# Mutations in a minibinder against dTDP-4-dehydrorhamnose 3,5-epimerase

The target is dTDP-4-dehydrorhamnose 3,5-epimerase from Flavobacteriales.

Target sequence: MELPGIIEGGKHSDDRGNLFFNRNFDASEIKRIYFIENKDIHFVRGWTGHKIEQRWFTASHGSFIIKLVTLEDFEKSKKEPQIFEFELNSKKLDIIHIPKGYATAIQSKETDSKLLVMADYRLGEINDDYRYPLDYFENL

Starting binder: QPPPFHDLAPEAFVTMLRRMARRSSPEDRRQLERIARQAQRAARRSPREFEAVARRSARAVDRILDRYNQRQ

A model of the two together, with the target as the first chain:
Amino acid sequence: MELPGIIEGGKHSDDRGNLFFNRNFDASEIKRIYFIENKDIHFVRGWTGHKIEQRWFTASHGSFIIKLVTLEDFEKSKKEPQIFEFELNSKKLDIIHIPKGYATAIQSKETDSKLLVMADYRLGEINDDYRYPLDYFENL
Amino acid sequence: QPPPFHDLAPEAFVTMLRRMARRSSPEDRRQLERIARQAQRAARRSPREFEAVARRSARAVDRILDRYNQRQ
Repeated sequence: MELPGIIEGGKHSDDRGNLFFNRNFDASEIKRIYFIENKDIHFVRGWTGHKIEQRWFTASHGSFIIKLVTLEDFEKSKKEPQIFEFELNSKKLDIIHIPKGYATAIQSKETDSKLLVMADYRLGEINDDYRYPLDYFENL
Repeated sequence: QPPPFHDLAPEAFVTMLRRMARRSSPEDRRQLERIARQAQRAARRSPREFEAVARRSARAVDRILDRYNQRQ
């Protein structure tokens, strides 16, 4: 199974201001984008996953903690699933790649945080949404 | 958009619903327990009947899940 990871971006500053860029990201797969804003820093959005669709997350504003668990670990009712955790800020256009077969939990670290989500399927194109209660894994 | 059928074995699905019910409002608890009983009975009859219950209940479970996660 493919592992999630950071696609590291960059920032250039000069007299005109800032250019945030990511030369390691190929946007040609992207067919859909949207923003997420959580209501506050205590809210956790999740677990939400896809078996076919991939997602890419970047913080346009503020910062986030993003946790990932495979959908397989939900289906096997694992007591202690492997959790991948990323901190994502808006300093240099870093992008988290979320391969197919993962569910995510999204939490803002500061007020006014905004998350850009990119996905490789159009809205409604496939029936591929999987959701679980946040407390599905009792030992977390 | 409503979620697709969860790919849980019947026992895991029933267990999930009953655990959610214990931490839900009285109204949501009654609905989750009803779905769990229907799913359990259907699973004893056949995999196809279980899948029909799970599919039929998916929208209701999704709406309860939205409320459930907000209580966390």

All structures are computed, and every binding outcome is a prediction from a modelled interface, not a measurement.

## Round 1: p.Tyr68Lys and p.Asn69Val

With p.Tyr68Lys and p.Asn69Val in helix 3, the binder underperforms badly in silico against the starting design, the first incumbent. Tyr68 lies against target Pro133 and hydrogen-bonds to Asp135, while Asn69 bonds to the target backbone at Gly46 and Leu134. The variant cannot be placed reliably. Lysine lacks the ring and valine the amide, so either loss could be responsible.

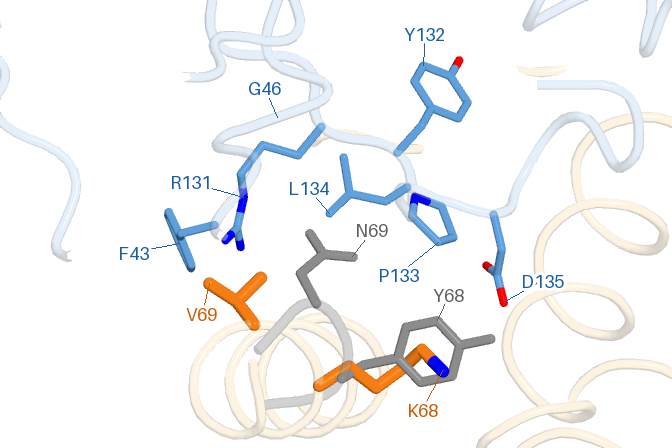
Positions of p.Tyr68Lys and p.Asn69Val near target Gly46, Pro133, Leu134 and Asp135, with old side chains gray, new ones orange and target residues blue. Each close-up shows one of several predicted models, with close polar atoms joined by dashes; the text goes by what most predictions agree on, which may be fewer bonds.

## Round 2: p.Pro2Phe and p.Leu65Asn

Predicted affinity falls sharply with p.Pro2Phe and p.Leu65Asn. Pro2, in the binder's N-terminal loop, only grazes target Asn127, whereas Leu65 in helix 3 rests on target Arg131, Tyr132 and Pro133. No dependable binding mode emerges. A polar amide in place of that hydrophobic contact is the likelier cause, though it is not tested alone.

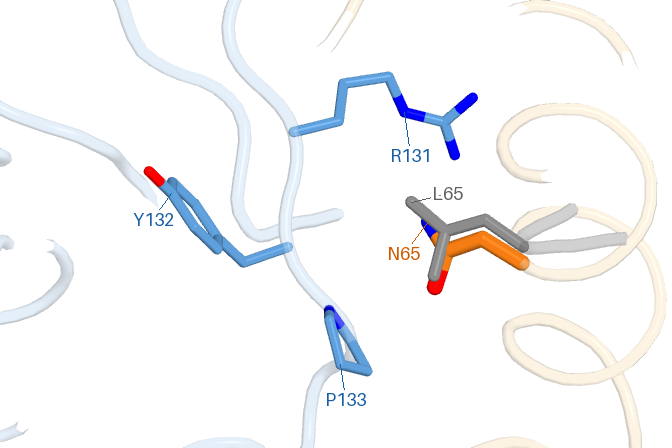
The p.Leu65Asn variant laid onto the earlier pose, beside target Arg131, Tyr132 and Pro133.

## Round 3: p.Leu65Trp

On its own, p.Leu65Trp makes the modelled interaction much weaker. Leucine's fit against target Arg131 to Pro133 gives way to an uncertain placement of the binder. Tryptophan is hydrophobic but far bulkier, which suggests that size matters here.

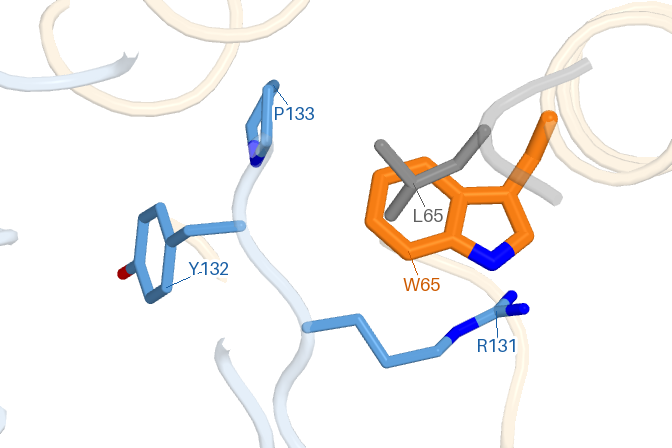
Close-up of p.Leu65Trp with target Arg131, Tyr132 and Pro133.

## Round 4: p.Asp7Val and p.Asp66Ile

The variant carrying p.Asp7Val and p.Asp66Ile underperforms in silico. In the binder's loop, Val7 meets target Tyr130 but gives up the aspartate's salt bridge to Lys51. In helix 3, Ile66 loses the bridge to target Arg131 and finds no lasting partner. These losses probably outweigh any relief from removing Asp7's charge near target Glu75.

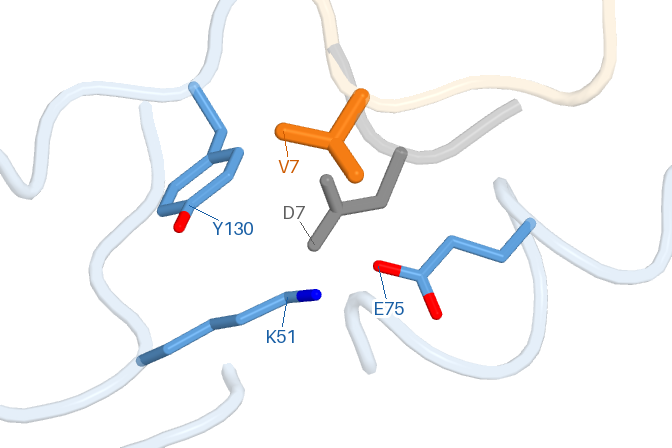
Close-up of p.Asp7Val with target Lys51, Glu75 and Tyr130.

## Round 5: p.Met20Phe and p.Asp66Val

Combining p.Met20Phe with p.Asp66Val brings a steep fall in predicted affinity. The incumbent's Met20, in helix 1, touches target Pro133, and its Asp66 pairs with target Arg131. The variant's position is unresolved. A rigid ring may fit worse than flexible methionine, and valine cannot form the salt bridge.

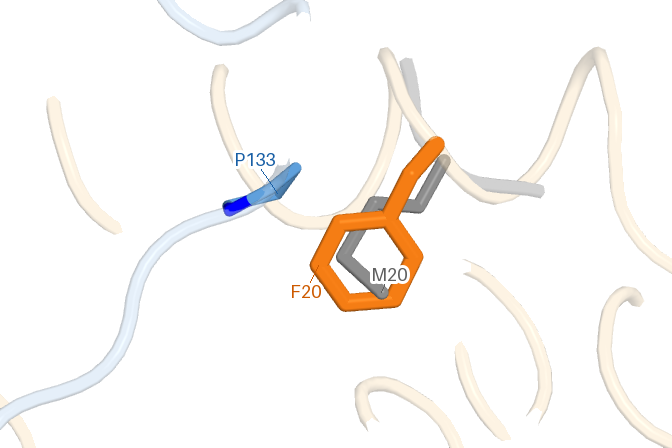
Close-up of p.Met20Phe with target Pro133.

## Round 6: p.Pro3Asn and p.Gln70Ala

With p.Pro3Asn and p.Gln70Ala, the modelled interaction gets stronger, and both mutations enter the incumbent. Before and after, binder loop position 3 only brushes target Asp129, and position 70 in helix 3 only brushes target Phe43. Binder Asn69 gains contact with target Pro133. The effect may be indirect, and neither mutation can be credited alone.

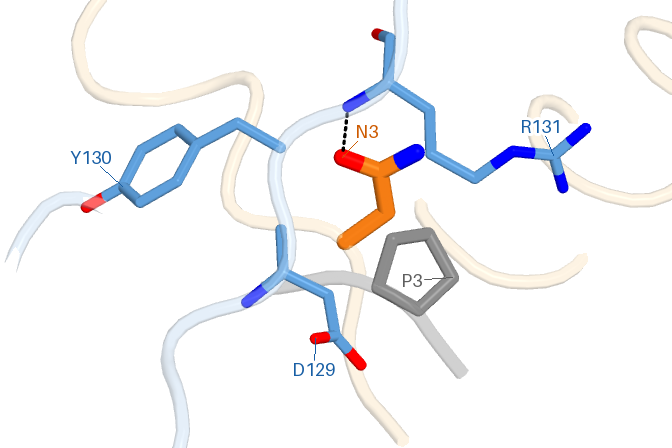
Close-up of p.Pro3Asn with target Asp129, Tyr130 and Arg131.

## Round 7: p.Leu8Met and p.Arg19Lys

Predicted affinity falls when p.Leu8Met accompanies p.Arg19Lys. In the binder's loop, Met8 keeps leucine's contact with target Tyr132 but not Glu75. In helix 1, Lys19 bonds to the target's Asp135 backbone and loses arginine's contact with Glu138. Binder Pro4 gains a backbone hydrogen bond to target Arg131, but Asn69 leaves Pro133. Even these conservative exchanges appear to disturb the fit.

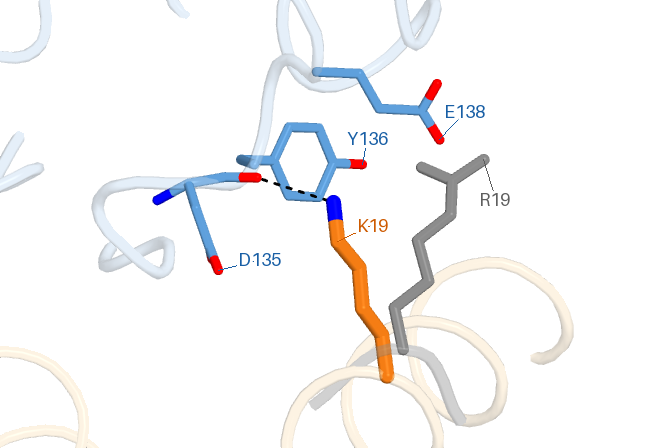
Close-up of p.Arg19Lys with target Asp135, Tyr136 and Glu138.

## Round 8: p.Leu8Phe and p.Asp62Glu

The pair p.Leu8Phe and p.Asp62Glu underperforms the incumbent in silico. Binder Phe8 retains target Tyr132 but loses Glu75. Glu62 in helix 3 preserves the salt bridge to target Arg131 without aspartate's close packing. Binder Met16 also leaves target Tyr136, and Asn69 leaves Pro133. Larger side chains may loosen the interface, despite a new hydrogen bond from binder Arg23 to target Asn139.

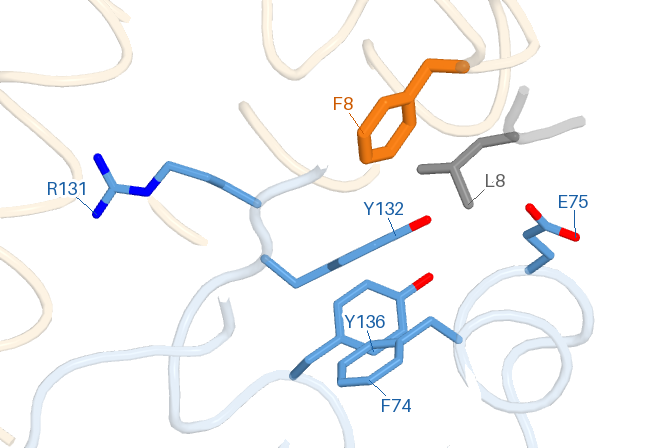
Close-up of p.Leu8Phe with target Phe74, Glu75, Arg131, Tyr132 and Tyr136.

## Round 9: p.Arg23Tyr

The modelled interaction gets weaker with p.Arg23Tyr in helix 1. Arginine forms a salt bridge with target Asp135, whereas neutral tyrosine makes no persistent contact. Binder Pro4, Leu8 and Asn69 also lose contacts, so the charge pair may help seat the whole binder.

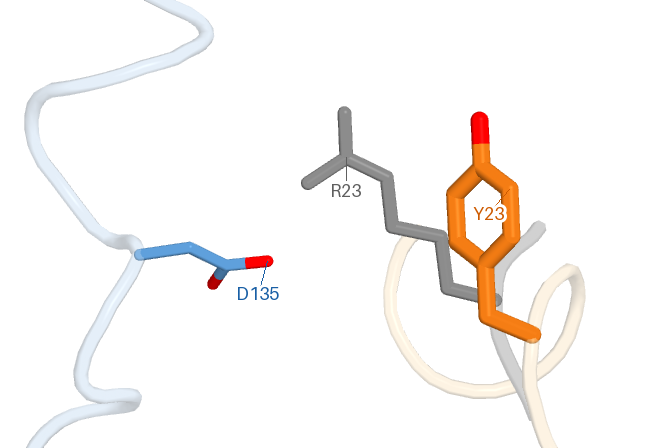
Close-up of p.Arg23Tyr with target Asp135.

## Round 10: p.Asn3His and p.Met20Phe

Together, p.Asn3His and p.Met20Phe lower predicted affinity greatly. Binder Asn3 is marginal to target Asp129, while Met20 sits against target Pro133, and the variant yields no trustworthy complex. Phe20 is shared with round 5, which makes it the main suspect without isolating it.

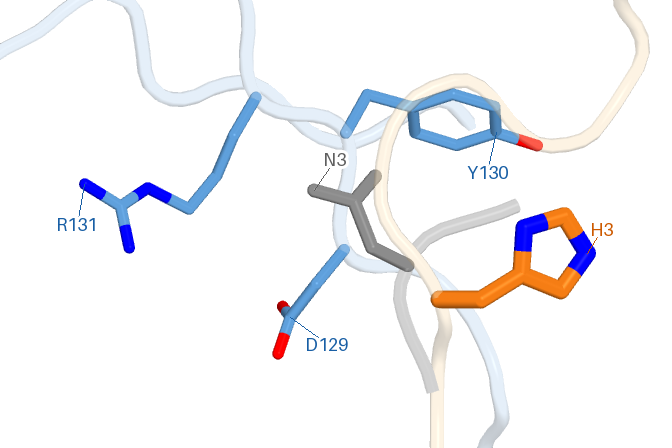
Close-up of p.Asn3His with target Asp129, Tyr130 and Arg131.

## Round 11: p.Leu8Gln

The single mutation p.Leu8Gln underperforms by a wide margin in silico. Binder Gln8 still reaches target Tyr132 but loses Glu75, as methionine and phenylalanine do. Binder Met16 and Asn69 separate from target Tyr136 and Pro133, respectively. Leucine's branched shape seems to fit best, and glutamine's polarity may add a further penalty.

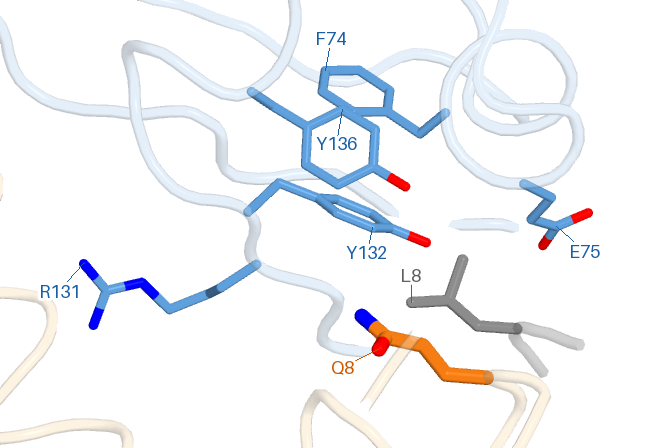
Close-up of p.Leu8Gln with target Phe74, Glu75, Arg131, Tyr132 and Tyr136.

## Round 12: p.Arg23Phe

Predicted affinity falls with p.Arg23Phe. Like tyrosine, phenylalanine forfeits the salt bridge to target Asp135 and holds no contact of its own. Binder Arg19 takes up a bridge to Asp135, apparently without compensating fully.

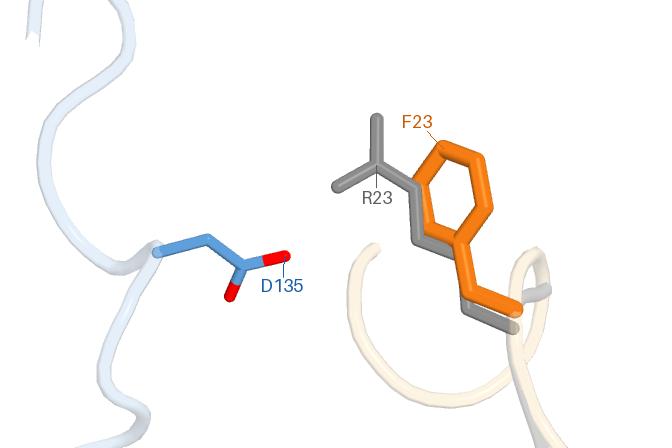
Close-up of p.Arg23Phe with target Asp135.

## Round 13: p.Ala12Leu and p.Asn69Asp

Introducing p.Ala12Leu and p.Asn69Asp leaves the modelled interaction far weaker. In helix 1, Leu12 presses against target Glu75 and Ser77, where alanine only skims Ser77. Binder Asp69 keeps target Leu134 but loses Pro133 and the Gly46 hydrogen bond, plausibly because aspartate lacks asparagine's donor group. Binder Pro4, Leu65 and Gln72 shed contacts too, and crowding by Leu12 could contribute.

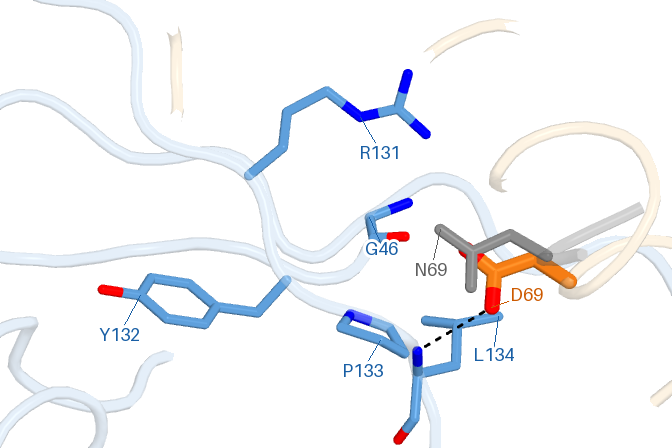
Close-up of p.Asn69Asp with target Gly46 and Arg131 to Leu134.

## Round 14: p.Gln1His and p.Ala12Gly

A binder bearing p.Gln1His and p.Ala12Gly underperforms in silico. Its faint contacts from Gln1 to target Asn127 and from Ala12 to target Ser77 disappear. Binder Pro4 and Asp7 lose interactions with target Tyr130, and Leu8 leaves Glu75, although Phe5 and Arg23 gain contacts. Glycine may destabilize helix 1 and shift the adjoining loop.

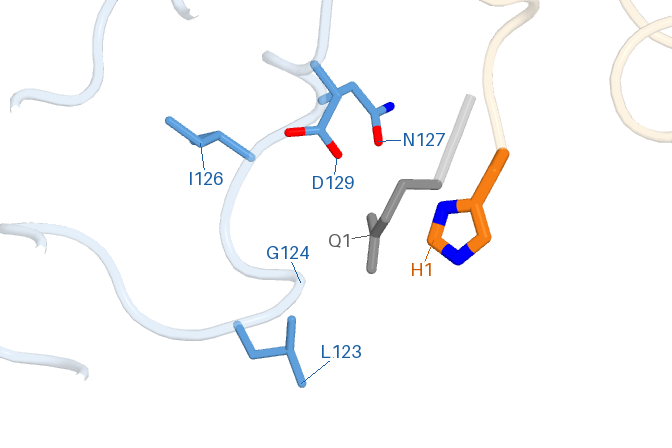
Close-up of p.Gln1His with target Ile126, Asn127 and Asp129.

## Round 15: p.Gln1Asn and p.Ala9Pro

Predicted affinity rises with p.Gln1Asn and p.Ala9Pro, and both are carried forward. Binder Asn1 loses glutamine's slight touch on target Asn127. Pro9 settles against target Glu75, where alanine has no stable contact. Proline may also stiffen the loop before helix 1, although its contribution is not separated from that of Asn1.

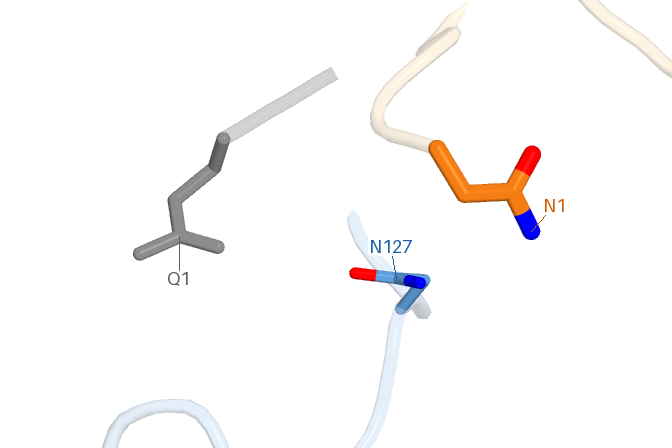
The old binder laid onto the new pose at p.Gln1Asn, with target Asn127.

## Round 16: p.His6Gln

With p.His6Gln in the N-terminal loop, the binder outperforms the incumbent in silico and replaces it. Gln6 stays against target Tyr130 but lacks histidine's hydrogen bond to it. The contacts do not explain the gain.

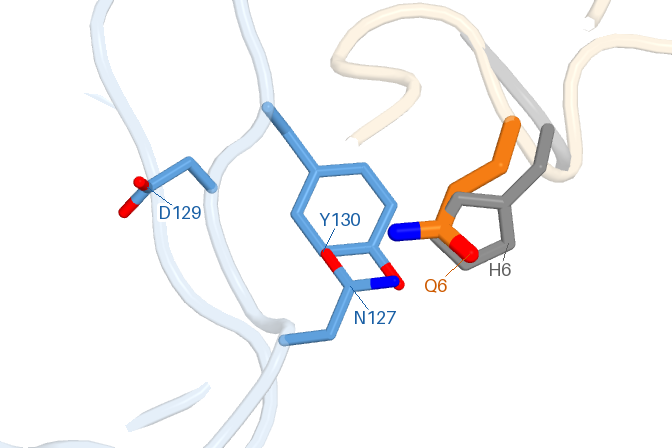
Close-up of p.His6Gln with target Asn127, Asp129 and Tyr130.

## The final design

The best design carries p.Gln1Asn, p.Pro3Asn, p.His6Gln, p.Ala9Pro and p.Gln70Ala. Its predicted affinity is far above that of the starting binder, and its interface is modelled with confidence.

Final binder: NPNPFQDLPPEAFVTMLRRMARRSSPEDRRQLERIARQAQRAARRSPREFEAVARRSARAVDRILDRYNARQ

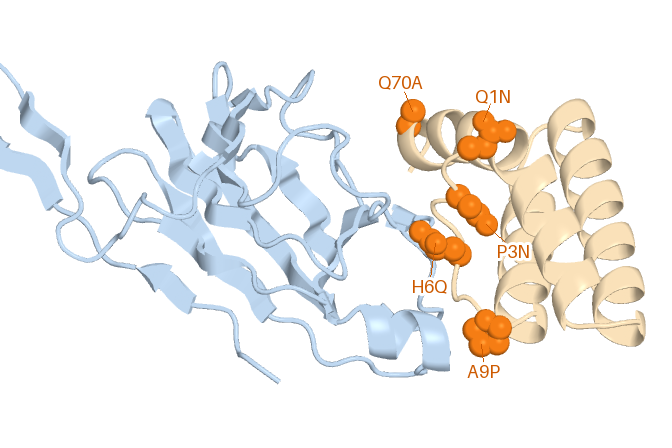
The final complex, with the target pale blue, the binder pale orange and side chains that differ from the start as orange spheres.

## What the predictions favor

The modelled interface centres on target Tyr130 to Tyr136. The predictions favor leucine at binder positions 8 and 65, both against target Tyr132, and Met16 and Met20 around target Pro133. They also favor complementary charges: binder Asp62 and Asp66 for target Arg131, Asp7 for Lys51, and Arg23 for Asp135. Binder Arg19 and Asn69 supply hydrogen bonds to the target backbone, and Tyr68 bonds to target Asp135. Support is clearest at positions 8, 23 and 65, which are mutated alone.

The predictions disfavor bulky or polar replacements for the two leucines, uncharged residues in the salt bridges and, less certainly, phenylalanine at position 20 or loss of the amide at 69. The gains come from the periphery, chiefly the N-terminal loop, where the best design sets Gln6 against target Tyr130 and Pro9 against target Glu75.